The target is an ArsR/SmtB family metalloregulator, a transcription factor from Neisseria sp.

Target sequence: MYTSLSFPARQVLQHVEETADLLKLISHPHRLTILCLLSEREYNVTELVKTIGINQTAVSNHLSKLRNAGVVEYTRYHRVLQYRIVSPKIQALIDALSLLYPPQDTAFKQHY

Starting nanobody, numbered sequentially along the chain: QVQLQESGGGLVQAGGSLRLSCAASGSISIFKIMGWYRQAPGKQRELVAHSTKRGVTLYADSVKGRFTISRDNAKNTVYLQMNSLKPEDTAVYYCNAVRTLGPLESANYWGQGTQVTVSS

In silico complex, binder last:
């Protein structure tokens, strides 16, 4: 059965448990939102709280789960921790997800 | 102000190749997504290919293996290499670009279109 699959599908099957674990990690709406934001630039906890609108303890817990899984890391600037994505697999996954939602207005005027 | 300009369209025999280009002007920032749509007479505009700034791509099933999208982020330009062209590929091809305006806000831009005609 699997020997007839395309090359990309065979690659996923060879790593199915790892891939499933990654998908479980990002399935939480707040963690997915954090990753989408981090894919654009680095953020600290205060900025994430302001942008997402959930409390600091919740943001810190989500960041801790992502860091423990090797998805994000931080750099310390004085008393502030600036988070970034460090997993190339997660960056590629977030990019792929962004392509699932093409613009719905096909007559969009030029933006001024 | 952002403007997208397509080039490279034209008339070609079936089995031939064309390379479309779309250059963006009026923006310093790199677009989050650039890509190509097409519209044949009497049909709705459909996705052909997209590419993120990191090179992750998505293709319509009808063009996979024949078309290749690529980007030059330094020039804010996207390309579509079209090989093994079929009469069914005849359409106006439109450049699309998406720019991030804020954390949860994006802007879409469209080109004027370039005609591709594939003769049998």
């Amino acid at each position: 059965m699997y020997t007839s699959l395309s090359f990309p599908a065979r690659q996923v099957l060879q790593h199915v448990e790892e891939t499933a674990d990654l998908l479980k990690l990002i399935s939480h709406p707040h963690r997915l939102t954090i990753l989408c934001l981090l894919s654009e630039r680095e953020y600290n906890v205060t900025e994430l709280v302001k942008t997402i609108g959930i409390n600091q303890t919740a943001v810190s817990n989500h960041l801790s789960k992502l860091r423990n899984a090797g998805v994000v890391e931080y750099t310390r600037y004085h008393r502030v921790l600036q988070y970034r994505i460090v997993s190339p697999k997660i960056q590629a996954l977030i990019d792929a997800l962004s392509l699932l939602y093409p613009p719905q207005d096909t007559a969009f005027k030029q933006h001024y | 102000q952002v403007q997208l300009q397509e080039s490279g369209g034209g008339l070609v025999q079936a089995g031939g190749s064309l390379r479309l280009s779309c250059a963006a002007s009026g923006s310093i920032s790199i677009f989050k997504i650039m890509g190509w749509y097409r519209q044949a007479p009497g049909k709705q505009r459909e996705l052909v290919a997209h590419s993120t700034k990191r090179g992750v791509t998505l293709y319509a099933d009808s063009v996979k293996g024949r078309f290749t999208i690529s980007r030059d982020n330094a020039k804010n330009t996207v390309y579509l290499q079209m090989n093994s062209l079929k009469p069914e590929d005849t359409a106006v091809y439109y450049c699309n670009a998406v720019r991030t305006l804020g954390p949860l806000e994006s802007a879409n831009y469209w080109g004027q279109g370039t005609q591709v005609t594939v003769s049998s």

The structures and binding effects described here may be plausible, but all are computed rather than measured.

Changing the nanobody's isoleucine 33 to leucine, in CDR1, is predicted to diminish binding. Ile33 rests against the target's Leu99, and the leucine version cannot be placed reliably. The two side chains are the same size, so branching may matter here. The starting design remains the running best.

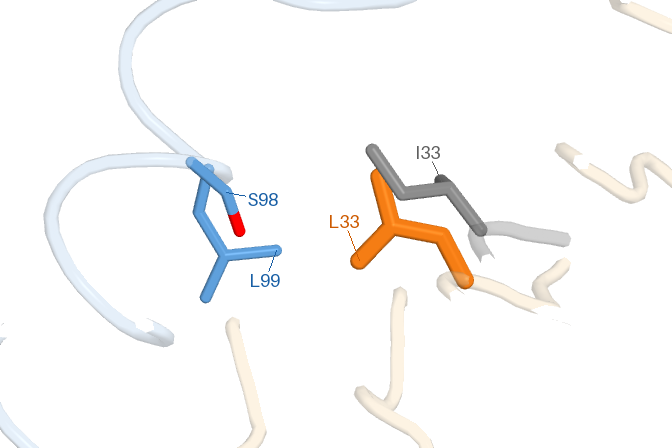
Isoleucine 33 (gray) to leucine (orange), with target Ser98 and Leu99 in blue. Only one of the repeated predictions is pictured each time, with dashes for its possible hydrogen bonds; the discussion ignores those that don't recur across predictions.

A design combining histidine 50 to tyrosine in CDR2 with asparagine 108 to phenylalanine in CDR3 scores below the running best. His50 lies against target Leu99, and Asn108 against target Pro103. The larger rings may fit poorly, but their placement is uncertain and neither edit can be blamed alone.

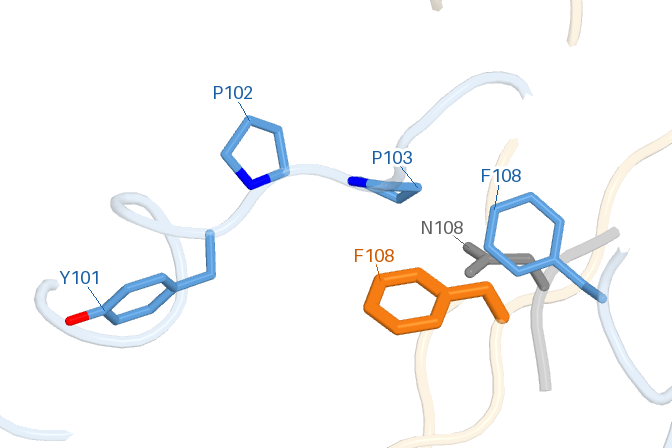
Asparagine 108 to phenylalanine, with target Tyr101, Pro102, Pro103 and Phe108.

Leucine 58 to arginine, in CDR2, is predicted to improve binding. Leucine simply touches target Leu99, whereas arginine keeps that contact and adds a hydrogen bond to the same residue's backbone. A long side chain with a donor at its tip seems able to do both jobs. The edit is carried forward.

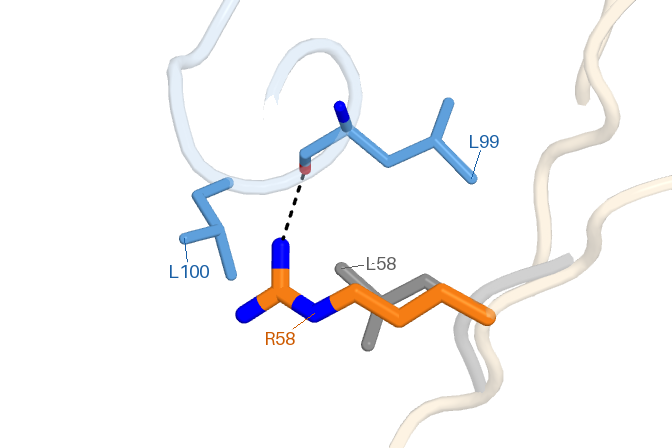
Leucine 58 to arginine, with target Leu99 and Leu100.

With arginine 54 changed to serine in CDR2, the design scores far below the running best. Arg54 leans on target Gln91 and forms a salt bridge with Asp95. The serine version has no dependable pose, and a short, neutral side chain probably cannot replace either interaction.

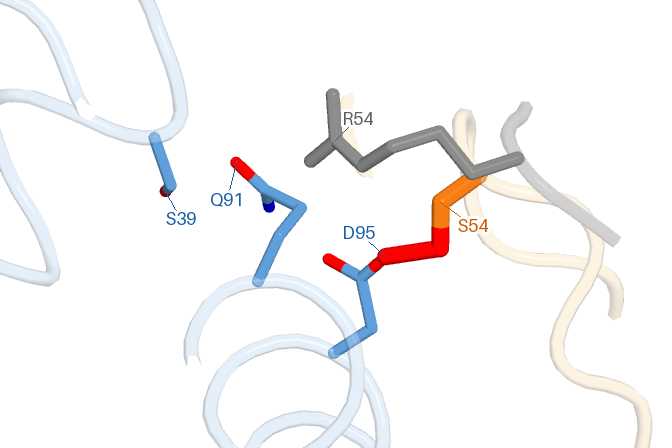
Arginine 54 to serine, with target Ser39, Gln91 and Asp95.

Next door, lysine 53 to serine is predicted to impair binding severely. Lys53 only grazes target Glu40, and the edited nanobody's position is uncertain. Losing a positive charge near the glutamate may contribute, though so slight a contact does not explain the size of the drop.

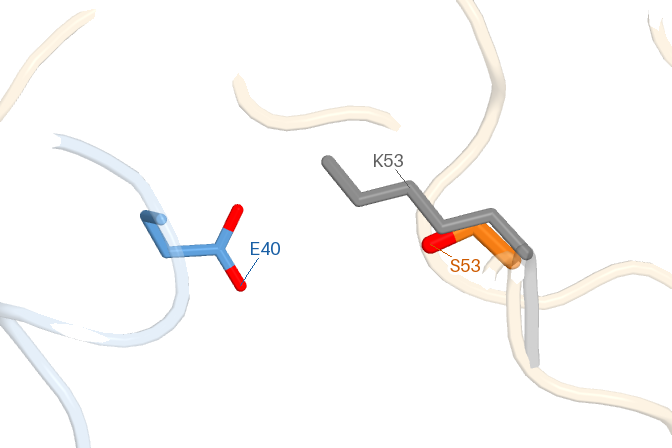
Lysine 53 to serine, overlaid on the earlier pose, with target Glu40.

Threonine 52 to serine, also in CDR2, scores below the running best. Thr52 hydrogen-bonds to target Asp95 and nestles against both Asp95 and Leu99. Serine keeps the hydroxyl but yields no clear pose, suggesting that threonine's methyl group helps fill the space or orient the bond.

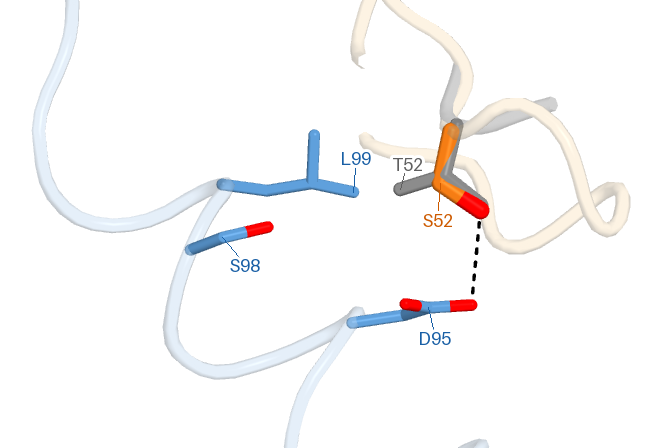
Threonine 52 to serine, with target Asp95, Ser98 and Leu99.

Together, lysine 32 to leucine in CDR1 and asparagine 96 to serine in CDR3 are predicted to diminish binding sharply. Lys32 brushes target Glu40 and Ser98, while Asn96 just reaches target Pro103. Charge near Glu40 could again matter, but with two edits and no trustworthy model of the new complex, the cause is unresolved.

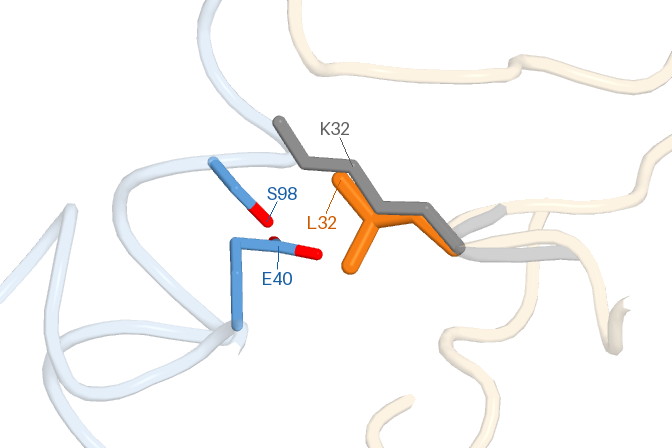
Lysine 32 to leucine, overlaid on the earlier pose, with target Glu40 and Ser98.

In CDR3, leucine 104 to tryptophan is predicted to boost binding. Leucine contacts target Leu37 and Thr51. Tryptophan keeps only Thr51, while elsewhere the nanobody's Tyr109 picks up a contact with target His111. The broad ring may cover Thr51 better or help the loop settle differently. This design becomes the running best.

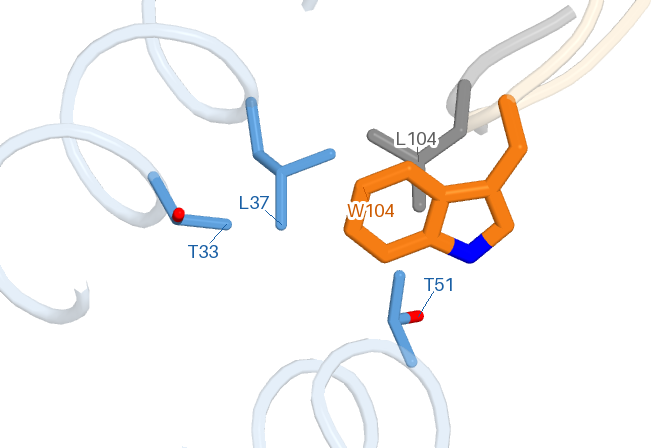
Leucine 104 to tryptophan, with target Thr33, Leu37 and Thr51.

The design with arginine 58 changed to proline scores far below the running best. Arg58 donates a hydrogen bond to the backbone of target Leu99, which proline cannot do. Proline may also distort the nanobody's own backbone, although there is no reliable pose to confirm this.

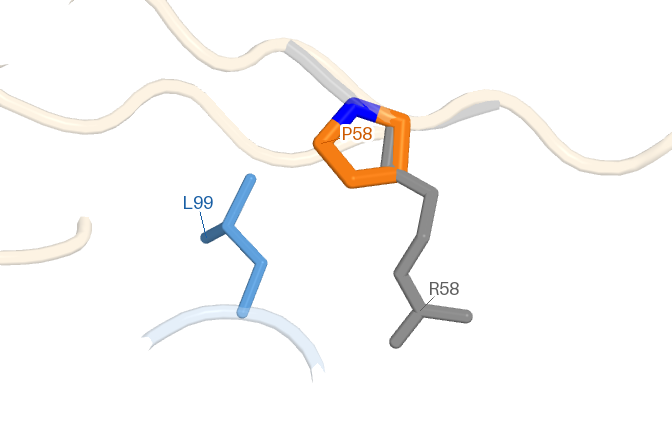
Arginine 58 to proline, overlaid on the earlier pose, with target Leu99.

Histidine 50 to arginine is predicted to improve binding. Where histidine sits against target Leu99, arginine hydrogen-bonds to the backbone of Tyr101, in the loop just past that helix. The pose shifts: the nanobody's Ile33 gains target Ser98, its framework Tyr37 meets target Pro103, and its Tyr109 leaves target His111. Loops often expose backbone carbonyls, which would suit a long donor. Arg50 is kept.

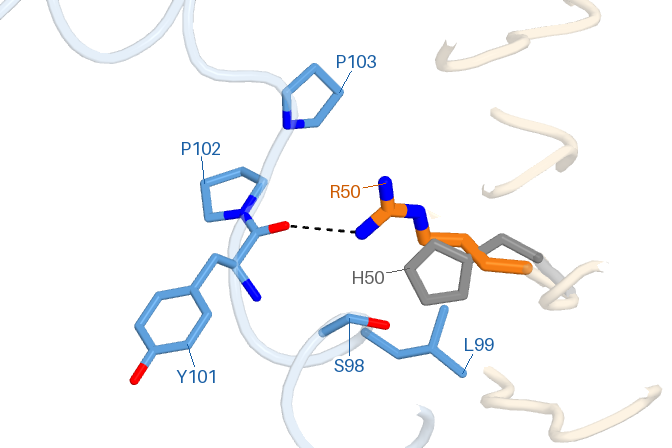
Histidine 50 to arginine, with target Ser98, Leu99, Tyr101, Pro102 and Pro103.

Changing the nanobody's own proline 103 to asparagine, in CDR3, is predicted to impair binding greatly. The proline presses against target Thr51, while the asparagine design has no well-defined placement. A flexible, polar residue may sacrifice both that snug contact and the loop's shape.

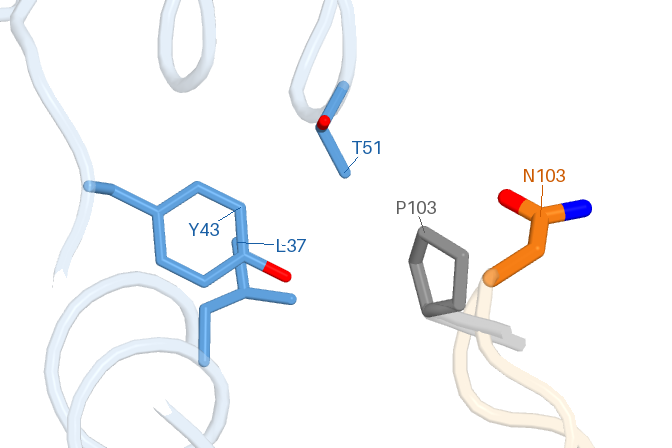
Proline 103 to asparagine, with target Leu37, Tyr43 and Thr51.

Reverting tryptophan 104 to leucine gives a design that scores below the running best. Leucine regains target Leu37 while still touching Thr51, so the contacts alone do not explain the loss. The predicted preference for tryptophan holds with either histidine or arginine at position 50, and Trp104 stays.

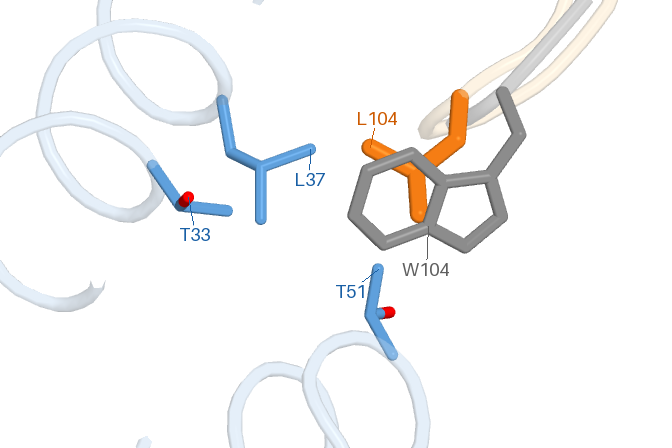
Tryptophan 104 to leucine, with target Thr33, Leu37 and Thr51.

Proline 103 to tyrosine in the nanobody scores far below the running best. Proline sits firmly on target Thr51, whereas the much larger tyrosine only skims Leu37 and Thr51. Since asparagine also fares badly, proline's compact, rigid ring is probably what counts.

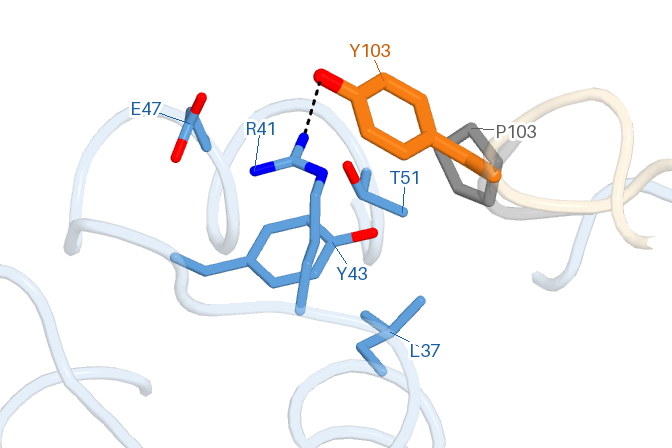
Proline 103 to tyrosine, with target Leu37, Arg41, Tyr43, Glu47 and Thr51.

Pairing isoleucine 33 to valine with arginine 54 to histidine is predicted to diminish binding. The smaller valine keeps target Leu99 but loses Ser98. Histidine touches target Gln91 and Asp95, with a hydrogen bond to Asp95 replacing the salt bridge. Either the reduced packing or the lost charge could be responsible.

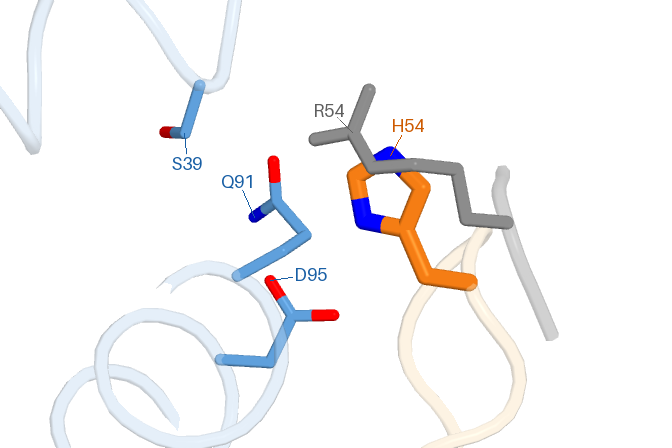
Arginine 54 to histidine, with target Ser39, Gln91 and Asp95.

A design with phenylalanine 31 to methionine in CDR1 and threonine 100 to valine in CDR3 scores above the running best. Neither residue at position 31 makes lasting contact with the target. Valine gives up threonine's hydrogen bond to target Glu40 and most of its packing there, while the nanobody's Lys53 gains a salt bridge to that glutamate. Glu40 may benefit from trading a neutral partner for a charged one, but the edits' effects cannot be separated. Both are carried forward.

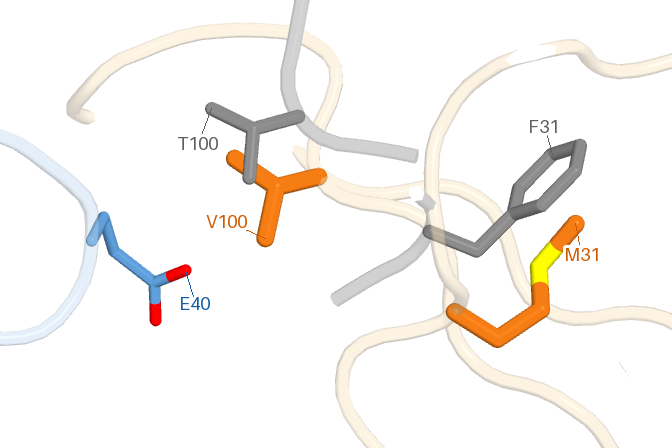
Threonine 100 to valine and phenylalanine 31 to methionine, with target Glu40.

Threonine 52 to asparagine, combined with asparagine 108 to aspartate, is predicted to impair binding heavily. Asn52 still hydrogen-bonds to target Asp95 but loses Leu99. Asp108 keeps the bond to the backbone of target Gln104 and adds packing against Pro103 and Gln104. Meanwhile, the nanobody's Ile33 loses target Ser98, and its Val56 trades target Ala96 for Leu99. Disturbed packing along the helix would fit the earlier serine result at position 52, though the new negative charge may also contribute.

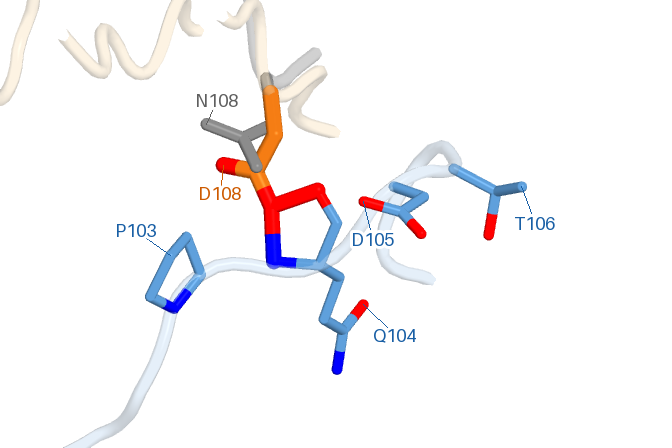
Asparagine 108 to aspartate, with target Pro103, Gln104, Asp105 and Thr106.

The best design overall carries phenylalanine 31 to methionine, histidine 50 to arginine, leucine 58 to arginine, threonine 100 to valine and leucine 104 to tryptophan. It scores far above the starting nanobody, and its interface is modelled with confidence.

Final sequence: QVQLQESGGGLVQAGGSLRLSCAASGSISIMKIMGWYRQAPGKQRELVARSTKRGVTRYADSVKGRFTISRDNAKNTVYLQMNSLKPEDTAVYYCNAVRVLGPWESANYWGQGTQVTVSS

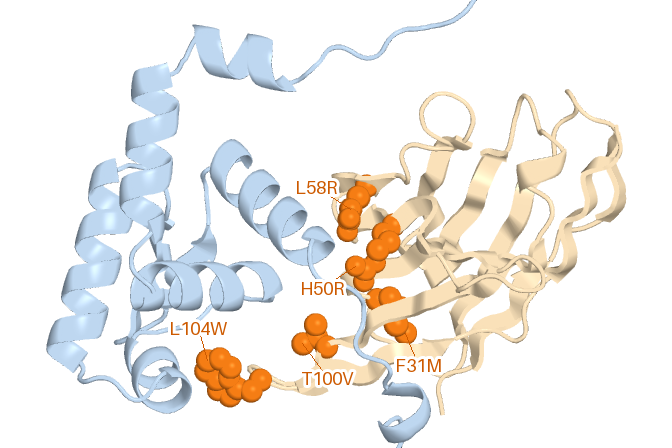
The final complex, with the target pale blue, the nanobody pale orange and the changed side chains as orange spheres.

The predictions favor a binder that grips the target's helix from Gln91 to Leu99 and the loop beyond it. The nanobody's Ile33 and Thr52 supply branched side chains against target Leu99, with Val56 along the same helix. Target Asp95 takes a hydrogen bond from Thr52 and a salt bridge from Arg54. Long donors suit nanobody positions 50 and 58, where arginines reach the backbone of target Tyr101 and Leu99, respectively.

Around target Glu40, positive charge appears preferred, with the nanobody's Lys32 and Lys53 both forming salt bridges in the final model. At target Thr51, the predictions favor a rigid Pro103 beside a broad Trp104, which in that model also hydrogen-bonds to the threonine's backbone. They argue against removing the positive charges at nanobody positions 53 and 54, replacing its Pro103 or putting proline at 58, and even conservative swaps at 33 and 52 are predicted to diminish binding.